A tryptophan sits on a helix of the target, an HxlR family transcriptional regulator from Mycobacterium sp. 852002-50816_SCH5313054-b, in a site that mixes nonpolar side chains with arginines. A 63-residue minibinder is modelled against this site. All structures and binding effects here come from computation rather than measurement, and they may be mistaken.

Target sequence: MALLDLLGRRWAMRVIWELRADELTFRQLQQRCSGVSASALNSRLRELREAGILGRGTDGYRLTEEGRSLLQAYEPLGRWAKRWARRQAGVAV

Starting binder: NEEDDEGTPKGREIRDMRRDIRELKRFLNFAEANPSKVDPLRVVFFAIEYAVVQRDLSELKRQ

At the start, the binder's second helix lies across that tryptophan, target W17, while its first helix reaches target R10. Each round makes substitutions in the working design, the best binder so far, and is judged against it. Substitutions carry forward only where stated.

## Round 1

Problem: S36N changes a binder loop residue with no stable contact, while L41N, F45H and R55N change helix 2. L41 and F45 both touch target W17, L71 and Y74, and R55 hydrogen-bonds to target G8. On a budget limited to predicted improvements, does this set qualify?

Solution: It doesn't; predicted binding goes down. No reliable bound arrangement emerges. Making two nonpolar contact residues polar is a plausible cause, but the four effects cannot be separated.

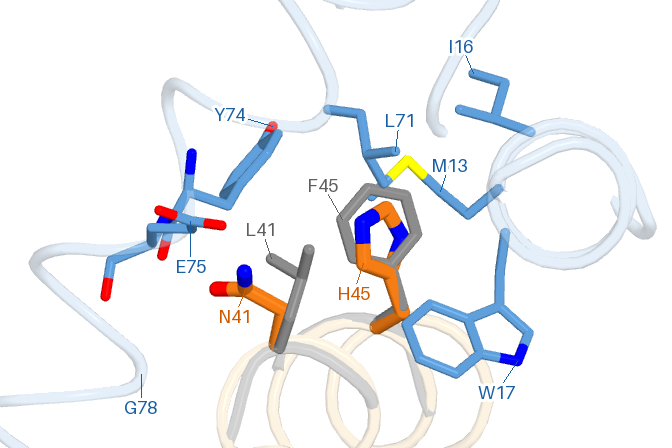
F45H and L41N are overlaid on the earlier pose near target W17, L71 and Y74, with old side chains gray, new ones orange and target residues blue. Only one of the repeated predictions is pictured each time, with dashes for its possible hydrogen bonds; some don't hold up in repeat predictions, and the text doesn't count them.

## Round 2

Problem: Binder P40, early in helix 2, rests against target G78 and K82. Assume P40A is introduced. Is binding predicted to drop?

Solution: Yes, it is predicted to drop. The binder's placement becomes uncertain. Proline's rigid ring may both supply contact surface and shape the start of the helix.

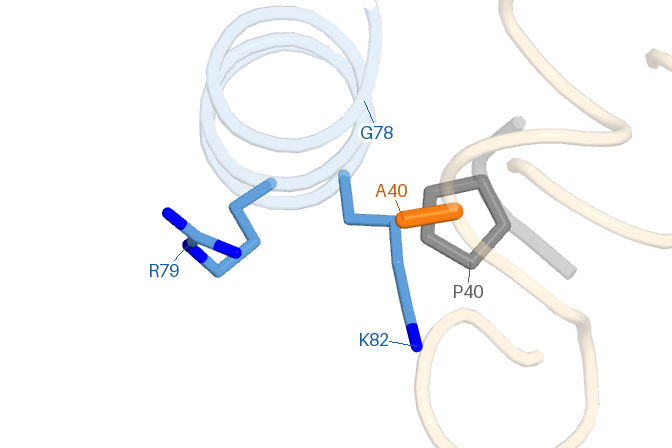
P40A is shown with target G78, R79 and K82.

## Round 3

Problem: Binder E23, in helix 1, has no lasting contact with the target. What verdict would you give E23K?

Solution: Favourable; predicted binding goes up, and E23K joins the working design. The lysine makes no lasting contact here either, so contacts do not explain the gain.

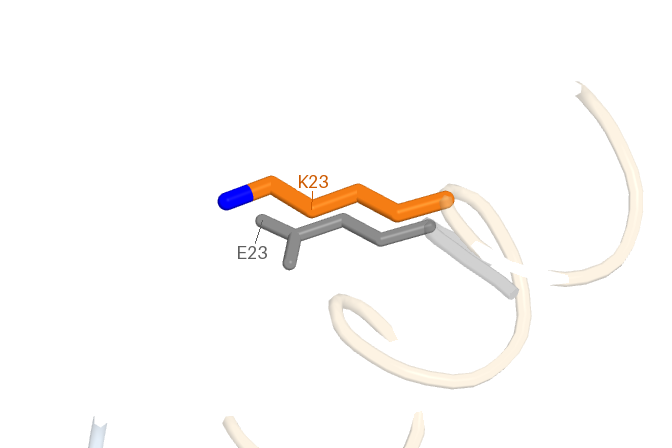
E23K is shown with no target residue close enough to draw.

## Round 4

Problem: Binder F46, in helix 2, lies against target R14 and W17. Does F46W disrupt the modelled association?

Solution: Yes, association is predicted to weaken. Tryptophan keeps both partners, but binder I48 loses contact with target Y74. The larger ring may nudge the helix out of its fit.

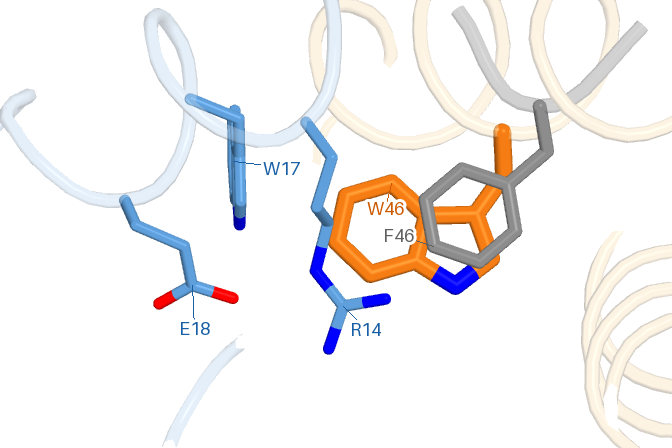
F46W is shown with target R14, W17 and E18.

## Round 5

Problem: Binder F45, in helix 2, nestles among target M13, I16, W17, L71 and Y74. If only predicted improvements are funded, does F45T qualify?

Solution: It doesn't; computed binding falls. Threonine touches target M13, R14 and W17, and the binder shifts. Its E32 gains a salt bridge to target R86 and its A51 meets target W84, while its I48 leaves target Y74. Threonine is probably too small and polar to replace the ring.

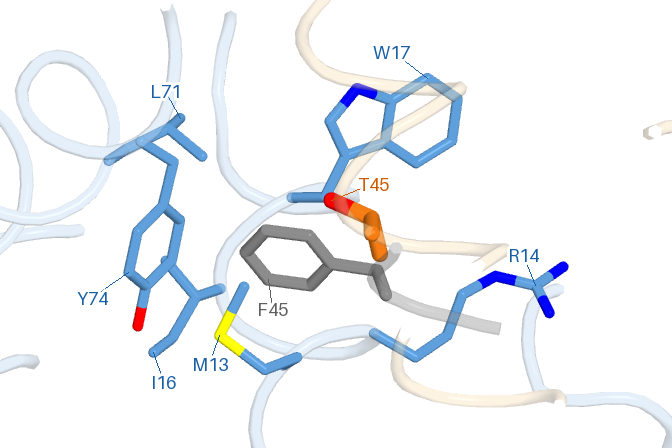
F45T is shown with target M13, R14, I16, W17, L71 and Y74.

## Round 6

Problem: Assume D20Y and E32R enter helix 1, and I48L and E49Y helix 2. Binder D20 and E49 form salt bridges with target R10 and R14, respectively. E32 grazes target W84 and A85, and I48 touches target M13 and Y74. Is binding predicted to drop?

Solution: Yes, it is predicted to drop sharply. No dependable pose is found. Removing acidic partners from both arginines may contribute, though no substitution is tested alone.

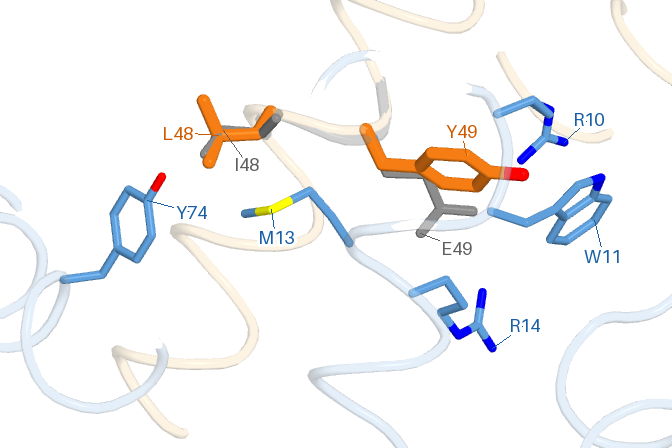
E49Y and I48L are overlaid on the earlier pose near target M13, R14 and Y74.

## Round 7

Problem: In the binder's loop, P35 touches target A85 and R86, while V38 has no regular partner. In helix 2, V44 meets target Y74 and L77, and F45 fills the patch beside target W17. What verdict would you give P35G, V38I, V44T and F45H together?

Solution: Strongly unfavourable; predicted binding falls steeply. The binder cannot be placed with confidence. Added polarity against a nonpolar surface and a looser loop could each be responsible.

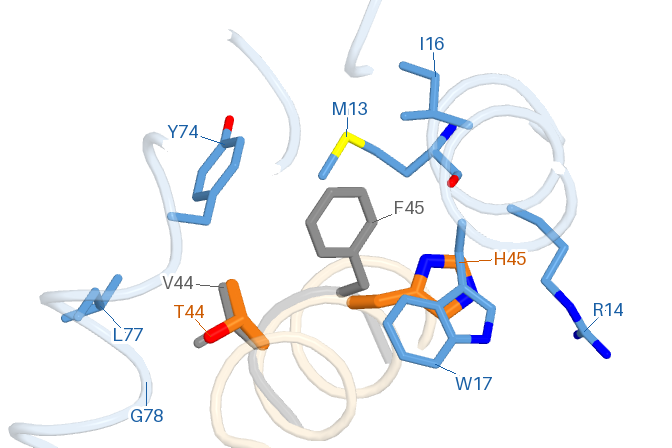
F45H and V44T are overlaid on the earlier pose near target W17, Y74 and L77.

## Round 8

Problem: Binder E49, in helix 2, lies against target R14 and forms a salt bridge with it. Does E49D disrupt the modelled association?

Solution: Yes, severe disruption is predicted. No convincing pose remains. Aspartate keeps the charge but is one carbon shorter, which suggests that reach matters.

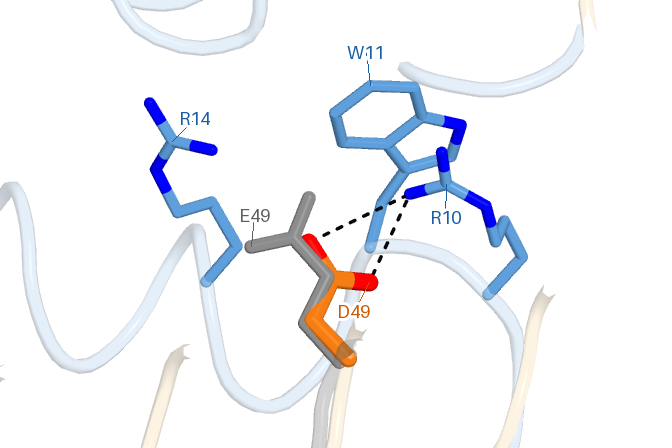
E49D is shown with target R10, W11 and R14.

## Round 9

Problem: Binder V52, in helix 2, touches target G8 and R10. With a budget only for predicted gains, does V52I qualify?

Solution: It qualifies; predicted binding goes up, and V52I is kept. Isoleucine has the same partners, so its extra carbon may simply fit more snugly beside the glycine, which has no side chain.

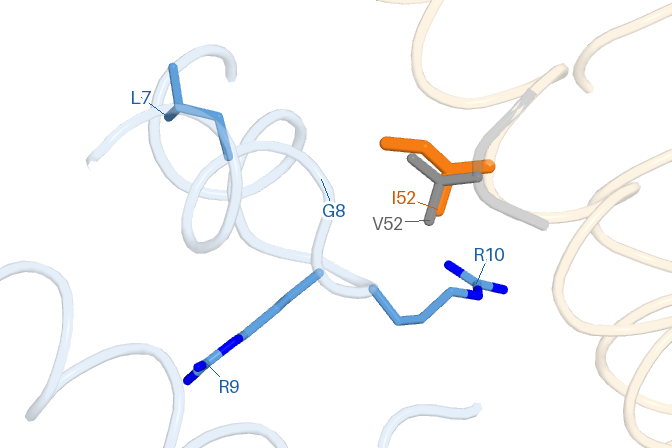
V52I is shown with target L7, G8, R9 and R10.

## Round 10

Problem: In helix 2, binder E49 now forms salt bridges with both target R10 and R14. Assume E49A is introduced. Is binding expected to drop?

Solution: Yes, a large drop is expected. The complex is no longer reliably modelled, probably because alanine has neither the charge nor the length to engage the arginines.

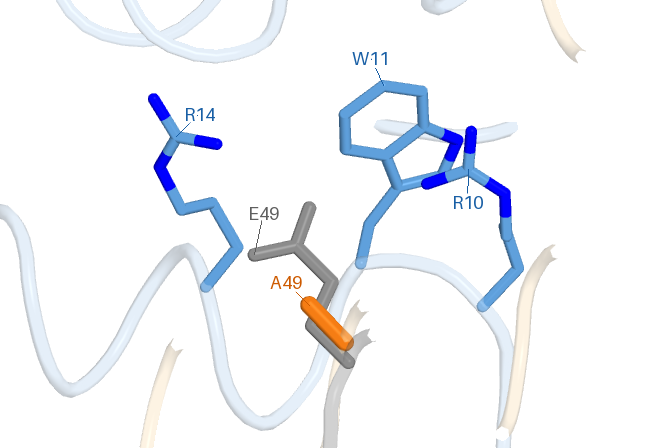
E49A is overlaid on the earlier pose near target R10, W11 and R14.

## Round 11

Problem: Binder D20, in helix 1, forms a salt bridge with target R10. What verdict would you give D20Q?

Solution: Favourable; computed binding rises, and D20Q enters the working design. Glutamine hydrogen-bonds to target R10 and touches target W11. Its longer reach apparently outweighs the lost charge pairing, even though R10 also loses its salt bridge to binder E49 and its contact with binder I52.

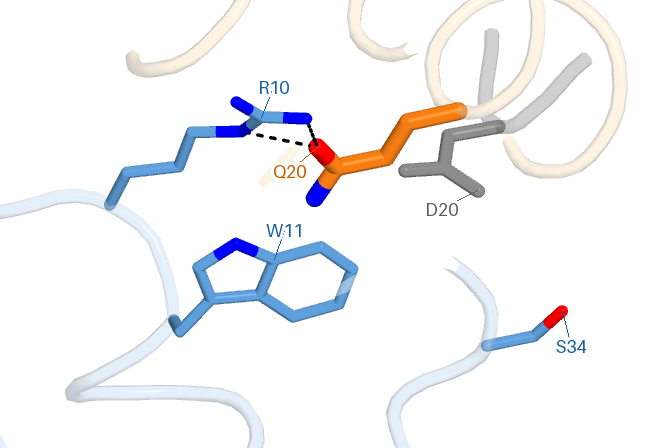
D20Q is shown with target R10, W11 and S34.

## Round 12

Problem: Binder R55, in helix 2, hydrogen-bonds to the backbone of target G8. Does R55T disrupt the modelled association?

Solution: Yes, predicted association weakens. Threonine makes no persistent target contact and is probably too short to reach that backbone.

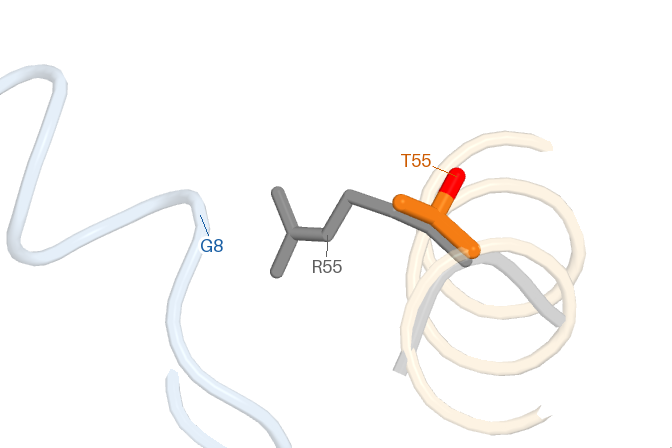
R55T is shown with target G8.

## Round 13

Problem: E6P and G7S change binder loop residues with no stable contacts. D16S changes a helix 1 residue that brushes target R10 and G35, and P35A a loop residue that now grazes target K82. Does this set earn a place in a budget for predicted improvements?

Solution: It does; predicted binding goes up, and all four are kept. Binder S16 hydrogen-bonds to target R10, A35 still grazes target K82, and P6 and S7 find no regular partners. The new bond may help, but cannot be credited separately.

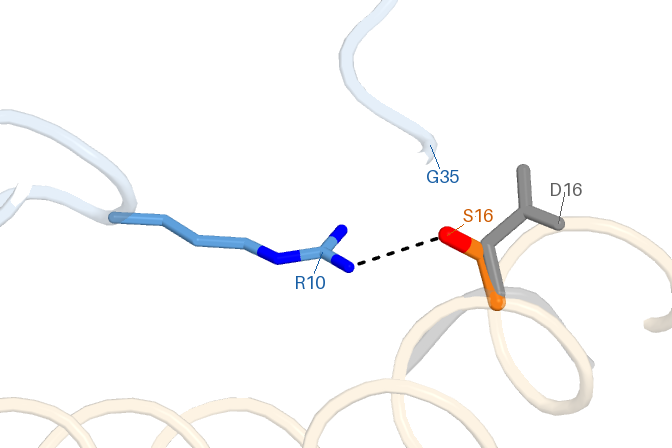
D16S is shown with target R10 and G35.

## Round 14

Problem: Binder E49 retains its salt bridge from helix 2 to target R14. Assume E49D is introduced into the updated working design. Is binding predicted to drop?

Solution: Yes, it is predicted to drop steeply. Aspartate only skims target R14, and binder V44 loses target Y74. A new salt bridge from binder E13 to target R10 does not make up the loss. The shorter acid again seems unable to span the gap.

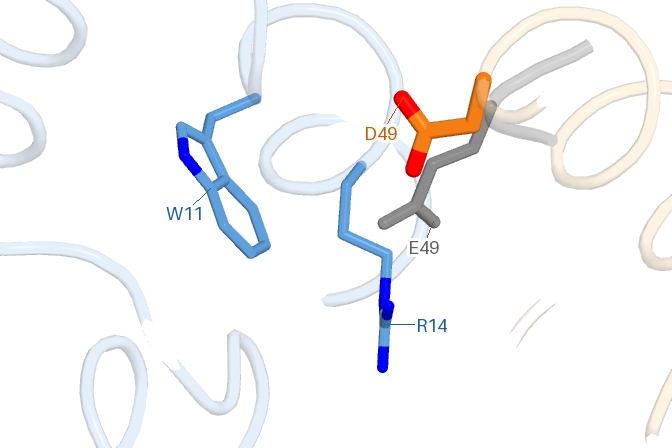
E49D is shown with target W11 and R14.

## Round 15

Problem: In binder helix 1, S16 hydrogen-bonds to target R10, and L24 has no consistent target contact. In helix 2, F46 touches target R14 and W17, and I52 touches target G8. What verdict would you give S16A, L24V, F46Q and I52G together?

Solution: Strongly unfavourable; computed binding goes far down. No trustworthy pose results. A hydroxyl, an aromatic ring and nonpolar bulk all disappear, and glycine may loosen the helix, so the cause could be shared.

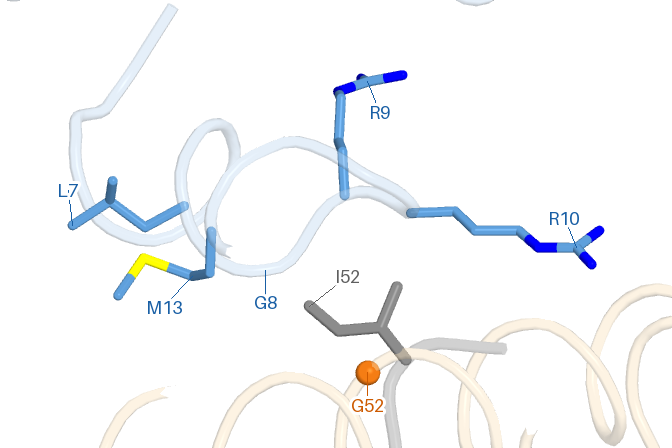
I52G is shown with target L7, G8, R9, R10 and M13.

## Round 16

Problem: Binder Q20, in helix 1, hydrogen-bonds to target R10 and rests on target W11. Does Q20N disrupt the modelled association?

Solution: Yes, association is predicted to weaken. Asparagine only brushes target W11 and S34. Binder S16 also loses its hydrogen bond to target R10, although binder I52 and D56 gain contact with that arginine. The amide appears to need glutamine's longer arm.

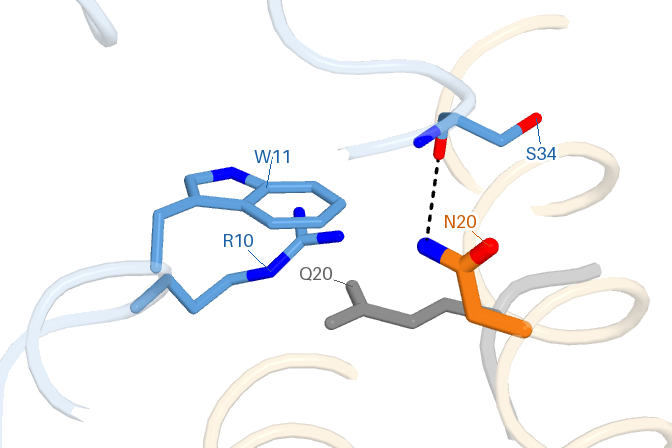
Q20N is shown with target R10, W11 and S34.

## Round 17

Problem: From helix 2, binder F45 still contacts target M13, I16, W17, L71 and Y74. If the budget covers only predicted gains, does F45R qualify?

Solution: It doesn't; predicted binding falls greatly. The bound position becomes uncertain. Arginine is large, but burying its charge among nonpolar side chains is probably costly.

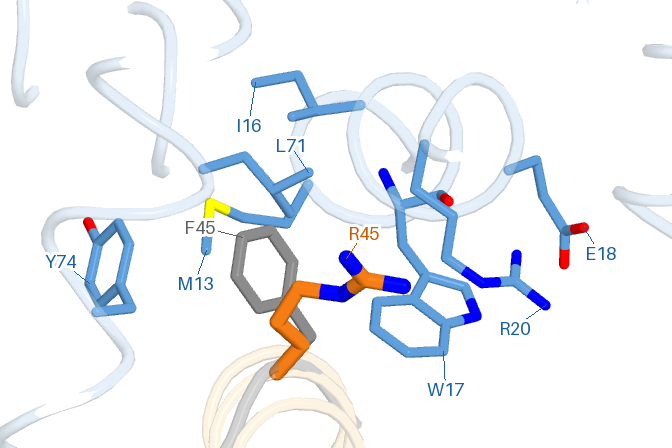
F45R is overlaid on the earlier pose near target M13, I16, W17, L71 and Y74.

## Round 18

Problem: Binder I52, in helix 2, sits against target G8. Assume I52T is introduced. Is binding predicted to drop?

Solution: Yes, it is predicted to drop. Threonine still touches target G8, but binder P40 loses contact with target K82. A smaller, more polar side chain may seat the helix less well.

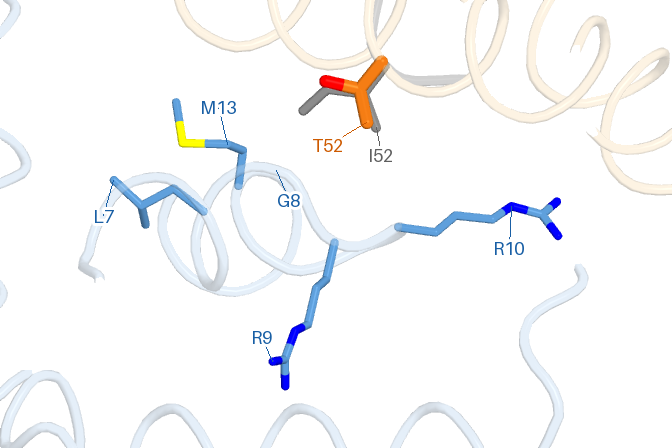
I52T is shown with target L7, G8, R9, R10 and M13.

## The resulting design

The best design is the one from round 13, carrying E6P, G7S, D16S, D20Q, E23K, P35A and V52I. It is predicted to bind far better than the starting binder, and its interface is modelled with confidence.

Final binder: NEEDDPSTPKGREIRSMRRQIRKLKRFLNFAEANASKVDPLRVVFFAIEYAIVQRDLSELKRQ

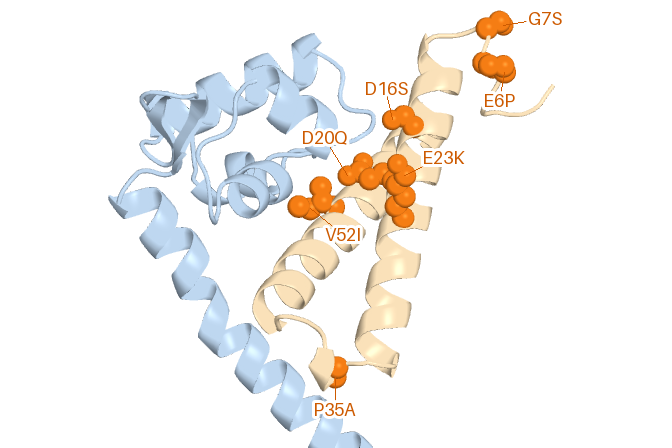
The final complex shows the target in pale blue and the binder in pale orange, with side chains that differ from the start as orange spheres.

## What this target wants

The predictions favor a nonpolar face on binder helix 2. Phenylalanine suits position 45, among target M13, I16, W17, L71 and Y74, and position 46, against target R14 and W17. Proline is preferred to alanine at 40, and isoleucine to valine or threonine at 52. Binder L41, V44 and I48 complete this face, though none is tested alone.

Around that face, the predictions favor polar side chains with enough reach: glutamate at 49 for target R14, glutamine at 20 for target R10 and W11, and arginine at 55 for the backbone of target G8. In the final model, binder S16 and M17 also engage target R10, and binder K23 hydrogen-bonds to target S34, a contact not seen steadily when the lysine is first introduced.

The predictions argue against a small polar or a charged residue at binder position 45, a bulkier ring at 46, and shorter side chains at 20 or 55. They weigh especially heavily against shortening or removing the acidic side chain at 49.